# Mutations at the interface of a nanobody and a Halomonas endonuclease

The target was a putative endonuclease from Halomonas. Its site comprised chiefly the face of a helix, a nearby strand and their adjoining loops, and the binder was a nanobody (VHH) of 117 residues.

Target sequence: MNAEQATPHEAPVWHLYLLETAGGALYTGITTDVERRLAEHAAGRGAKALRGKGPLTLRHREPVGSHGDALRREAEIKRLSAAGKRAWLDARATAPGHHEESRCTPS

Starting binder sequence: QLQLVESGGGLVQAGGSLRLSCTASGSTDLQGWFRQGPGKEREFVAVITVSSGSAYYVDSVKGRFTISRDNAKNTLYLQMNSLKSEDTAVYYCAAIRFVKPGSKNYWGKGTRVTVSS

In silico complex, binder last:
């Protein structure tokens, strides 16, 4: 389905995502379909920078909204250094779930 | 905590066929197959999205291998036709489950495929 060929009020929602390569490098992107885009990257049909760098791990995804909003959000994240992106991800990952399957240990 | 169990590997003559299966113990968002040949790195073979069924393949297997799912059985398949000696490898089922905020990768133990010439 193409938003420009549909009714004007059915625009797709864009997502921001961050991937980690097997070597630990971080890649920032936007897409309307994270499953499809990750499959494309895994198959070597996505970003050239990710070819041969698998297995890839999705470290983060979030809905943003319009394409323009997603582009602005992507630019914000890309301004971070590699260390800054890592710290940003780690801070979000250390917010523990209450559920025991998150392997929260009582220490 | 997601478990992946492969089956269907074996010895087959060049030109033959095998069908690999992988049953998942829970929901997944992407599933795929990797393989590791003798003395080689583990390499991508095929991937399928669970929601839409979109499939992608490494060029060397296009037209010979087909990845698919049976949603009712939560089972991933790899139909391998026109097998060649270079397809000899341990084949690993792989899955990605999206978890907020990212994902977890899961691997099966592998099933051995040997293609005799």

Residues were numbered sequentially along each chain, not by an antibody scheme. All structures and changes in binding were predicted computationally, and none was confirmed by measurement. Each mutant was made from and compared with the baseline, the best design up to that point.

## S103T

The binder bearing S103T was predicted to hold the target less well than the baseline. Binder Ser103 had rested against target Leu58 and hydrogen-bonded to its backbone. The mutant could not be placed reliably, so crowding by threonine's added methyl group remained an inference.

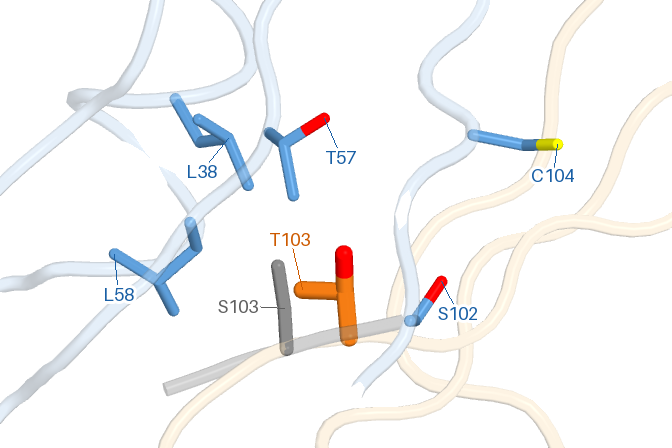
S103T is shown with target Leu38, Thr57, Leu58, Ser102 and Cys104, with the old side chain gray, the new orange and target residues blue. These views use one predicted model apiece and draw its polar contacts as dashes; the text follows the consensus of the predictions, so the two can differ.

## L30D

The L30D substitution greatly reduced predicted affinity. Binder Leu30 had lain against Glu35, Leu38 and Ala39 of the target helix, whereas the mutant gave no dependable complex. Aspartate probably both removed hydrophobic packing and brought a negative charge near target Glu35.

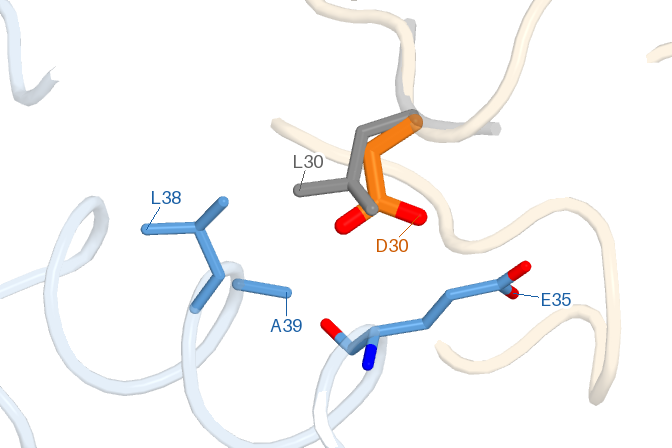
L30D, laid onto the baseline pose, is shown with target Glu35, Leu38 and Ala39.

## Y56R and N105S

Judged against the baseline, Y56R with N105S conferred little change in predicted binding, and the pair was not retained. Binder Tyr56 had covered target Ala39, Glu40, Ala43 and Arg45, whereas Arg56 met target Ala42. Binder residue 105 exchanged hydrogen bonds to target Leu56 and Thr57 for one to Asp33 and packing against Arg36. Because the binder sat differently, this said little about either mutation in the original pose.

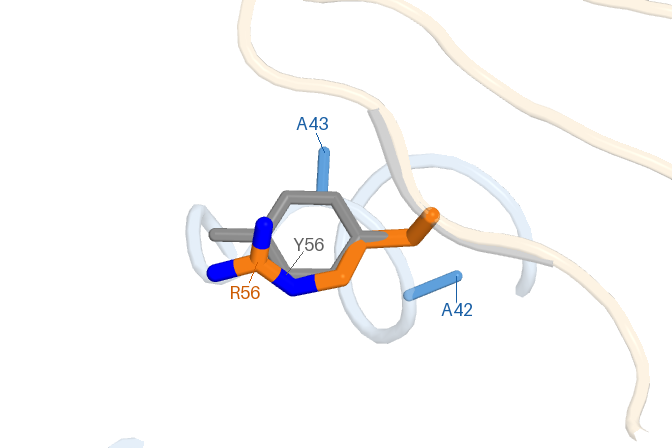
Y56R is shown with target Ala42 and Ala43, the old binder laid onto the new pose.

## G102I

Carrying G102I, the binder was expected to bind less readily. Binder Gly102 had only grazed target Leu58, Arg59 and His60, and the mutant's placement was uncertain. A branched side chain may have crowded this strand or restricted a backbone conformation open to glycine.

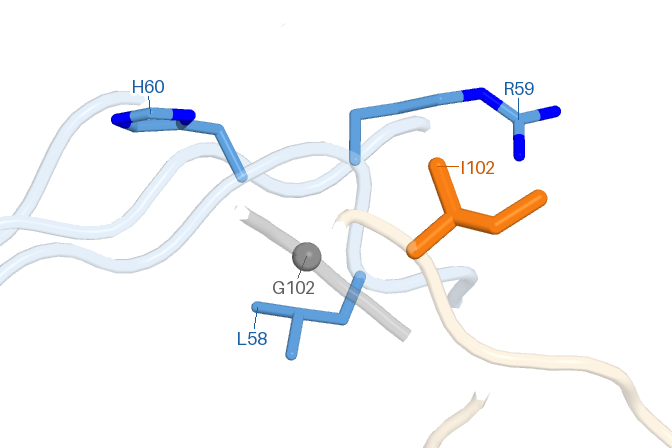
G102I is shown with target Leu58, Arg59 and His60.

## P101Y and N105T

Introducing P101Y and N105T increased predicted affinity, and this mutant became the baseline. Binder Tyr101 kept proline's contact with target His60 and backbone hydrogen bond with Arg61, and also reached target Arg92. Binder Val99 gained a backbone hydrogen bond to target Arg61, while Thr105 gave up asparagine's bonds to target Leu56 and Thr57. Neither mutation could be credited alone.

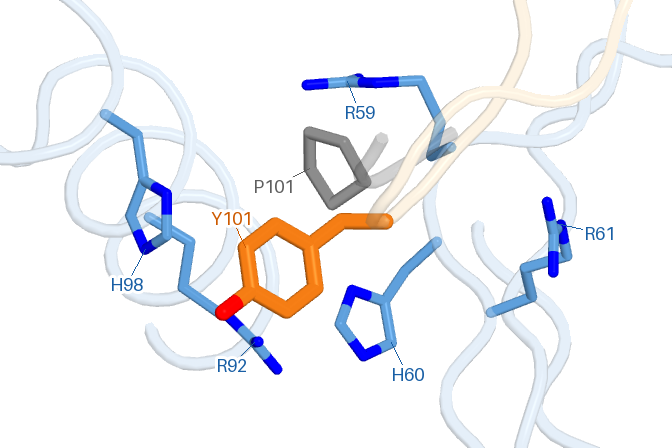
P101Y is shown with target Arg59, His60, Arg61, Arg92 and His98.

## V47W and Y101F

The binder bearing V47W and Y101F was predicted to hold the target far less well than the baseline. Binder Val47 had touched target Ala39, and Tyr101 target His60 and Arg92, but no trustworthy arrangement emerged for the mutant. Tryptophan may have been too bulky beside the helix, although loss of the tyrosine hydroxyl could also have contributed.

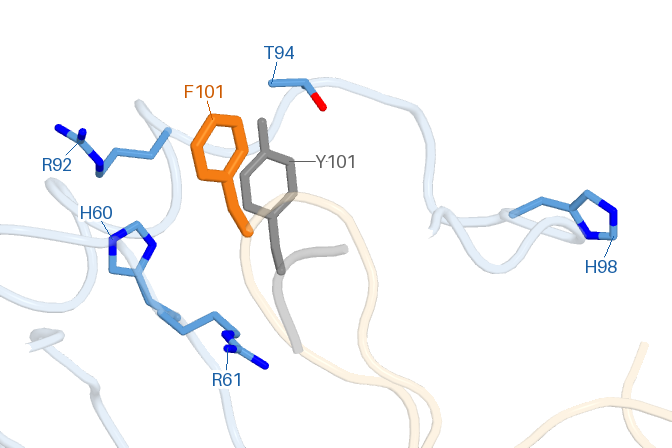
Y101F is shown with target His60, Arg61, Arg92, Thr94 and His98.

## F98Y

The F98Y substitution sharply reduced computed affinity. Binder Phe98 had bridged the target's helix and strand, contacting Val34, Glu35, Leu58 and Arg61. The mutant could not be positioned with confidence, but its hydroxyl plausibly lacked room or a hydrogen-bonding partner in this partly hydrophobic patch.

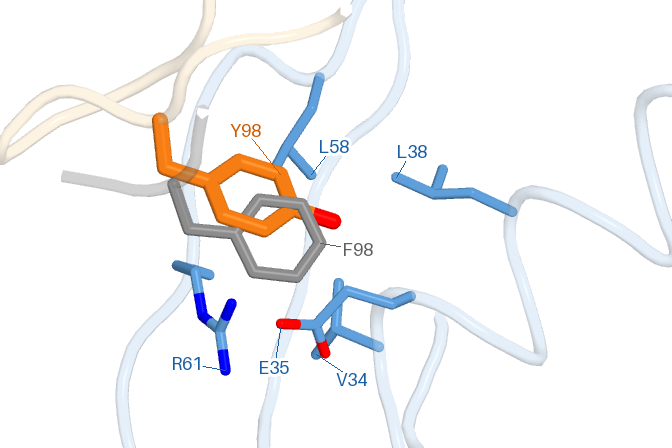
F98Y is shown with target Val34, Glu35, Leu38, Leu58 and Arg61.

## V50I and Y56M

Relative to the baseline, V50I with Y56M diminished predicted binding. Binder Met56 kept tyrosine's contacts with target Ala39, Glu40 and Ala43 but lost Arg45, and binder Phe34 parted from target Pro55. Gains included a backbone hydrogen bond from binder Ile50 to target Glu35, which valine had only brushed. The aromatic ring may have suited the helix better, but the two effects were not separated.

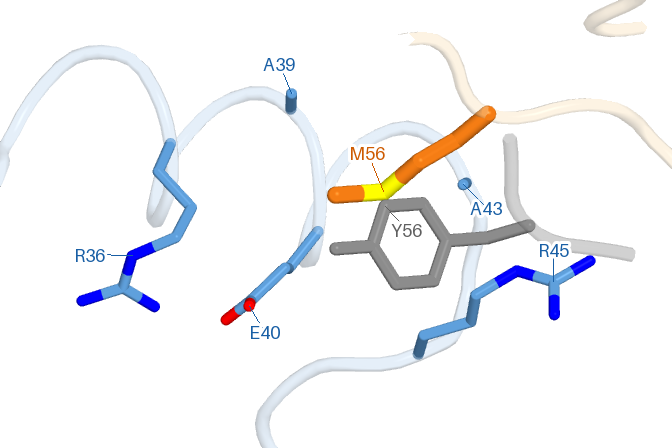
Y56M is shown with target Arg36, Ala39, Glu40, Ala43 and Arg45.

## T49K

With T49K, the binder was expected to bind much less readily. Binder Thr49 had sat against target Glu35, and the mutant yielded no reliable model. Although lysine could in principle pair with glutamate, its length, or repulsion from nearby target Arg36, may have outweighed that attraction.

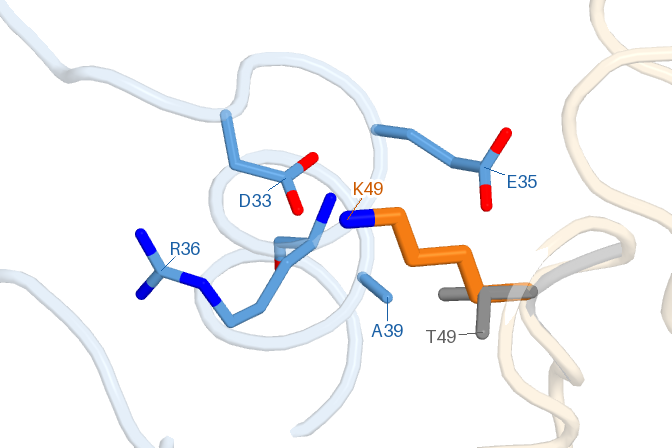
T49K, laid onto the baseline pose, is shown with target Asp33, Glu35, Arg36 and Ala39.

## S103G

Introducing S103G raised predicted affinity, and the mutation was carried forward. Glycine lost serine's hydrogen bond and packing with target Leu58. Binder Phe98 gained contact with target Leu38, while binder Leu30 and Tyr101 lost target Glu35 and Arg92, respectively. These contacts did not explain the gain, but the order of glycine, serine and threonine suggested that smallness or flexibility mattered here.

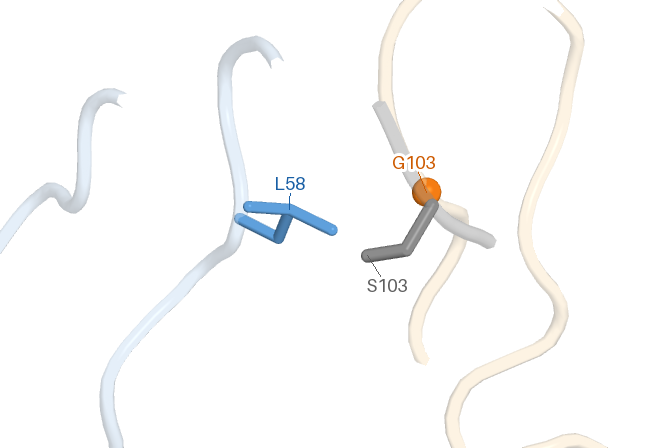
S103G is shown with target Leu58.

## V47I

The binder bearing V47I was computed to hold the target more weakly than the baseline. Both side chains met target Ala39, but binder Leu30 lost its contact with that alanine, while binder Tyr57 gained a backbone hydrogen bond to target Arg45. The extra carbon may have disturbed close packing against the helix.

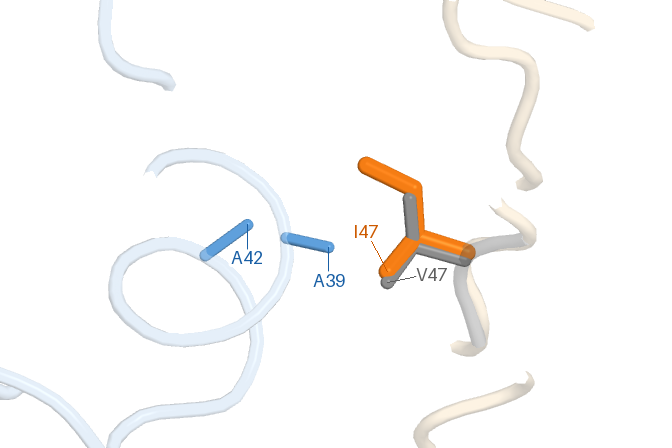
V47I is shown with target Ala39 and Ala42.

## K100P and G102T

The K100P and G102T substitutions together reduced predicted affinity. Binder Pro100 lost lysine's glancing contacts with target Arg61, Gly97 and Glu100, whereas Thr102 kept glycine's bond to target Arg61 and added hydrogen bonds to the backbone of Leu58 and Arg59. At target Arg45, packing by binder Tyr56 gave way to a backbone bond from Tyr57. Stiffening the loop may have cost more than the new bonds returned.

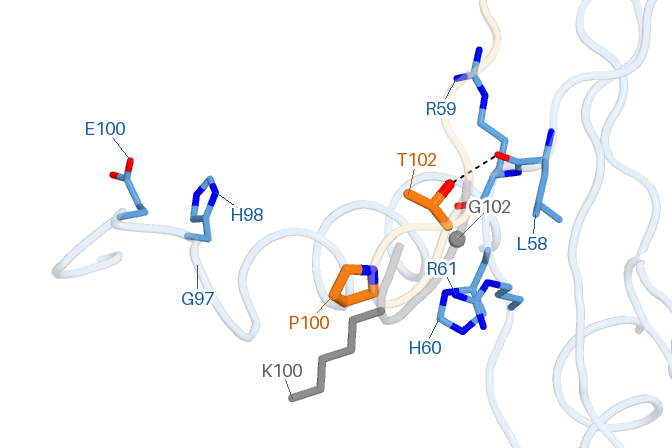
G102T and K100P are shown with target Leu58, Arg59, His60, Arg61, Gly97, His98 and Glu100.

## K100S and G102S

Judged against the baseline, K100S with G102S conferred weaker predicted binding. Target Arg61 gained a backbone hydrogen bond from binder Ser100 but lost those from binder residues 99 and 102. Binder Ser102 leaned on target Arg59, and Phe98 lost target Val34. The result again fitted a preference for glycine at 102, although K100S may have shared the cost.

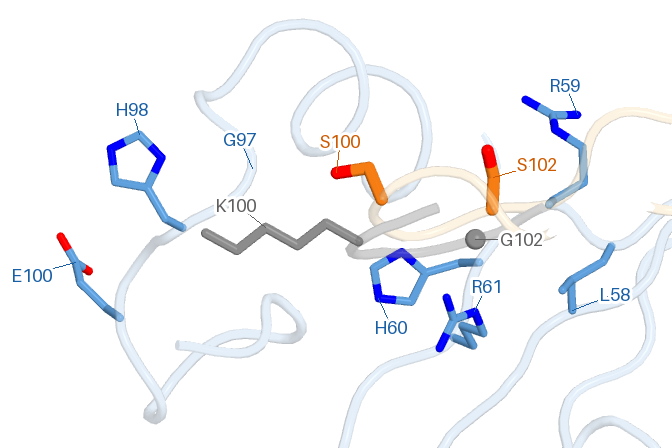
K100S and G102S are shown with target Leu58, Arg59, His60, Arg61, Gly97, His98 and Glu100.

## S52H

Carrying S52H, the binder was expected to bind much as before, and the baseline stood. Binder Ser52 had skimmed target Glu35, and histidine merely skimmed target Asp33, suggesting a peripheral position. Elsewhere, binder Lys100 gained packing with target Gly97, and Tyr56 lost target Arg45.

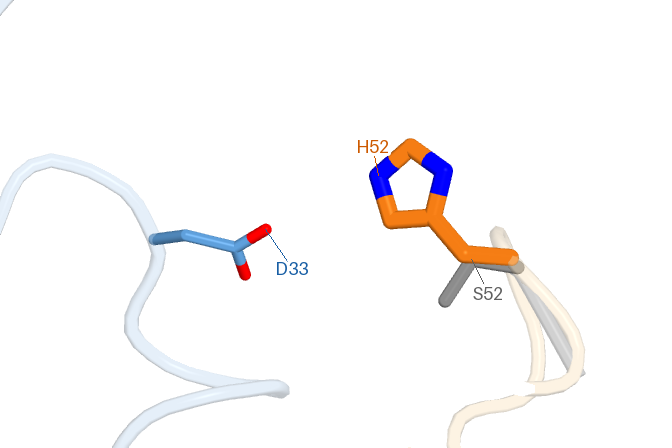
S52H is shown with target Asp33.

## D29N

Introducing D29N increased predicted affinity, giving a new baseline. Binder Asp29 had held a negative charge near target Glu35, whereas the similarly sized, neutral asparagine packed against that glutamate and hydrogen-bonded to it. Replacing repulsion with attraction probably explained the gain. Binder Tyr101 also regained target Arg92, and Gly103 formed a backbone hydrogen bond with target Leu58.

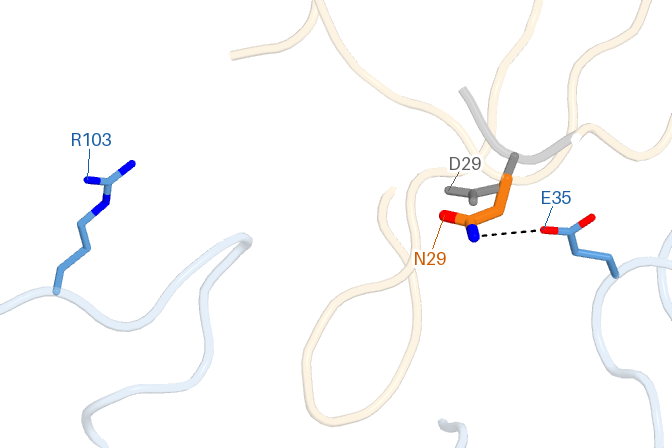
D29N is shown with target Glu35 and Arg103.

## T49I

The binder bearing T49I was predicted to hold the target about as well as the baseline, and was not retained. Isoleucine extended packing from target Glu35 to Arg36 and Ala39, but binder Val50 and Ser51 lost their backbone hydrogen bonds to target Glu35. Gains and losses may have roughly cancelled.

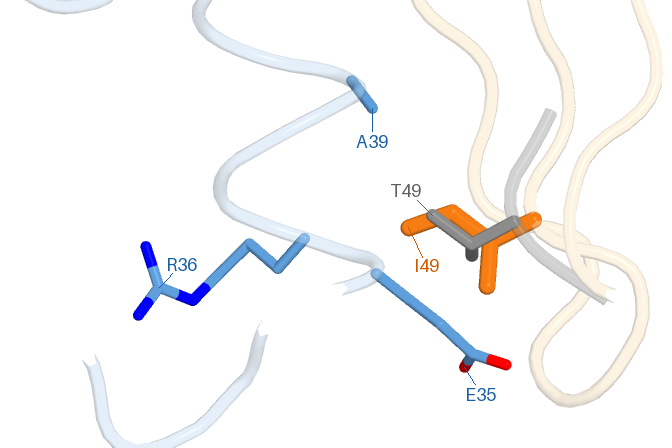
T49I is shown with target Glu35, Arg36 and Ala39.

## Y101T

The Y101T substitution was roughly neutral for predicted affinity, and tyrosine was kept. The ring's packing against target His60 and Arg92 gave way to backbone hydrogen bonds with target His60 and Arg61, suggesting that an aromatic residue was not essential here.

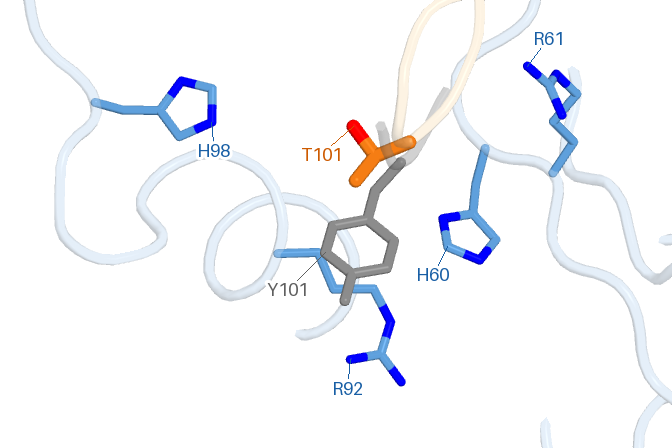
Y101T is shown with target His60, Arg61, Arg92 and His98.

## The final design and the target's preferences

The best design carried D29N, P101Y, S103G and N105T. It was predicted to bind far better than the starting binder, with a confidently modelled interface.

Final binder sequence: QLQLVESGGGLVQAGGSLRLSCTASGSTNLQGWFRQGPGKEREFVAVITVSSGSAYYVDSVKGRFTISRDNAKNTLYLQMNSLKSEDTAVYYCAAIRFVKYGGKTYWGKGTRVTVSS

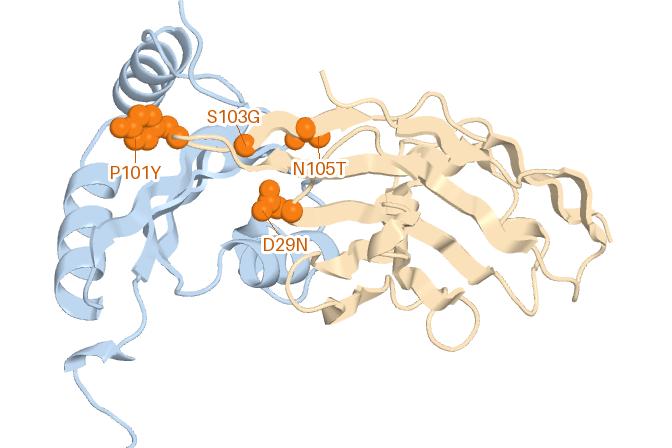
The whole final complex is shown with the target pale blue, the binder pale orange and side chains differing from the start as orange spheres.

Along the target helix, the predictions favored close hydrophobic packing from binder Leu30 and Val47, with Phe98 spanning helix and strand. Aspartate at 30, a larger residue at 47 and tyrosine at 98 were disfavored. Binder Tyr56 also covered the helix, although its contribution was never isolated. Beside target Glu35, the predictions favored uncharged binder residues: a hydrogen-bond donor such as asparagine at 29, and threonine or isoleucine, but not lysine, at 49.

Along the target strand, the predictions favored a binder loop with glycine at 102 and 103 and backbone hydrogen bonds to target Leu58 and Arg61, while binder position 101 accepted tyrosine or threonine. Designs with a side chain in place of either glycine ranked lower, even when it supplied extra hydrogen bonds.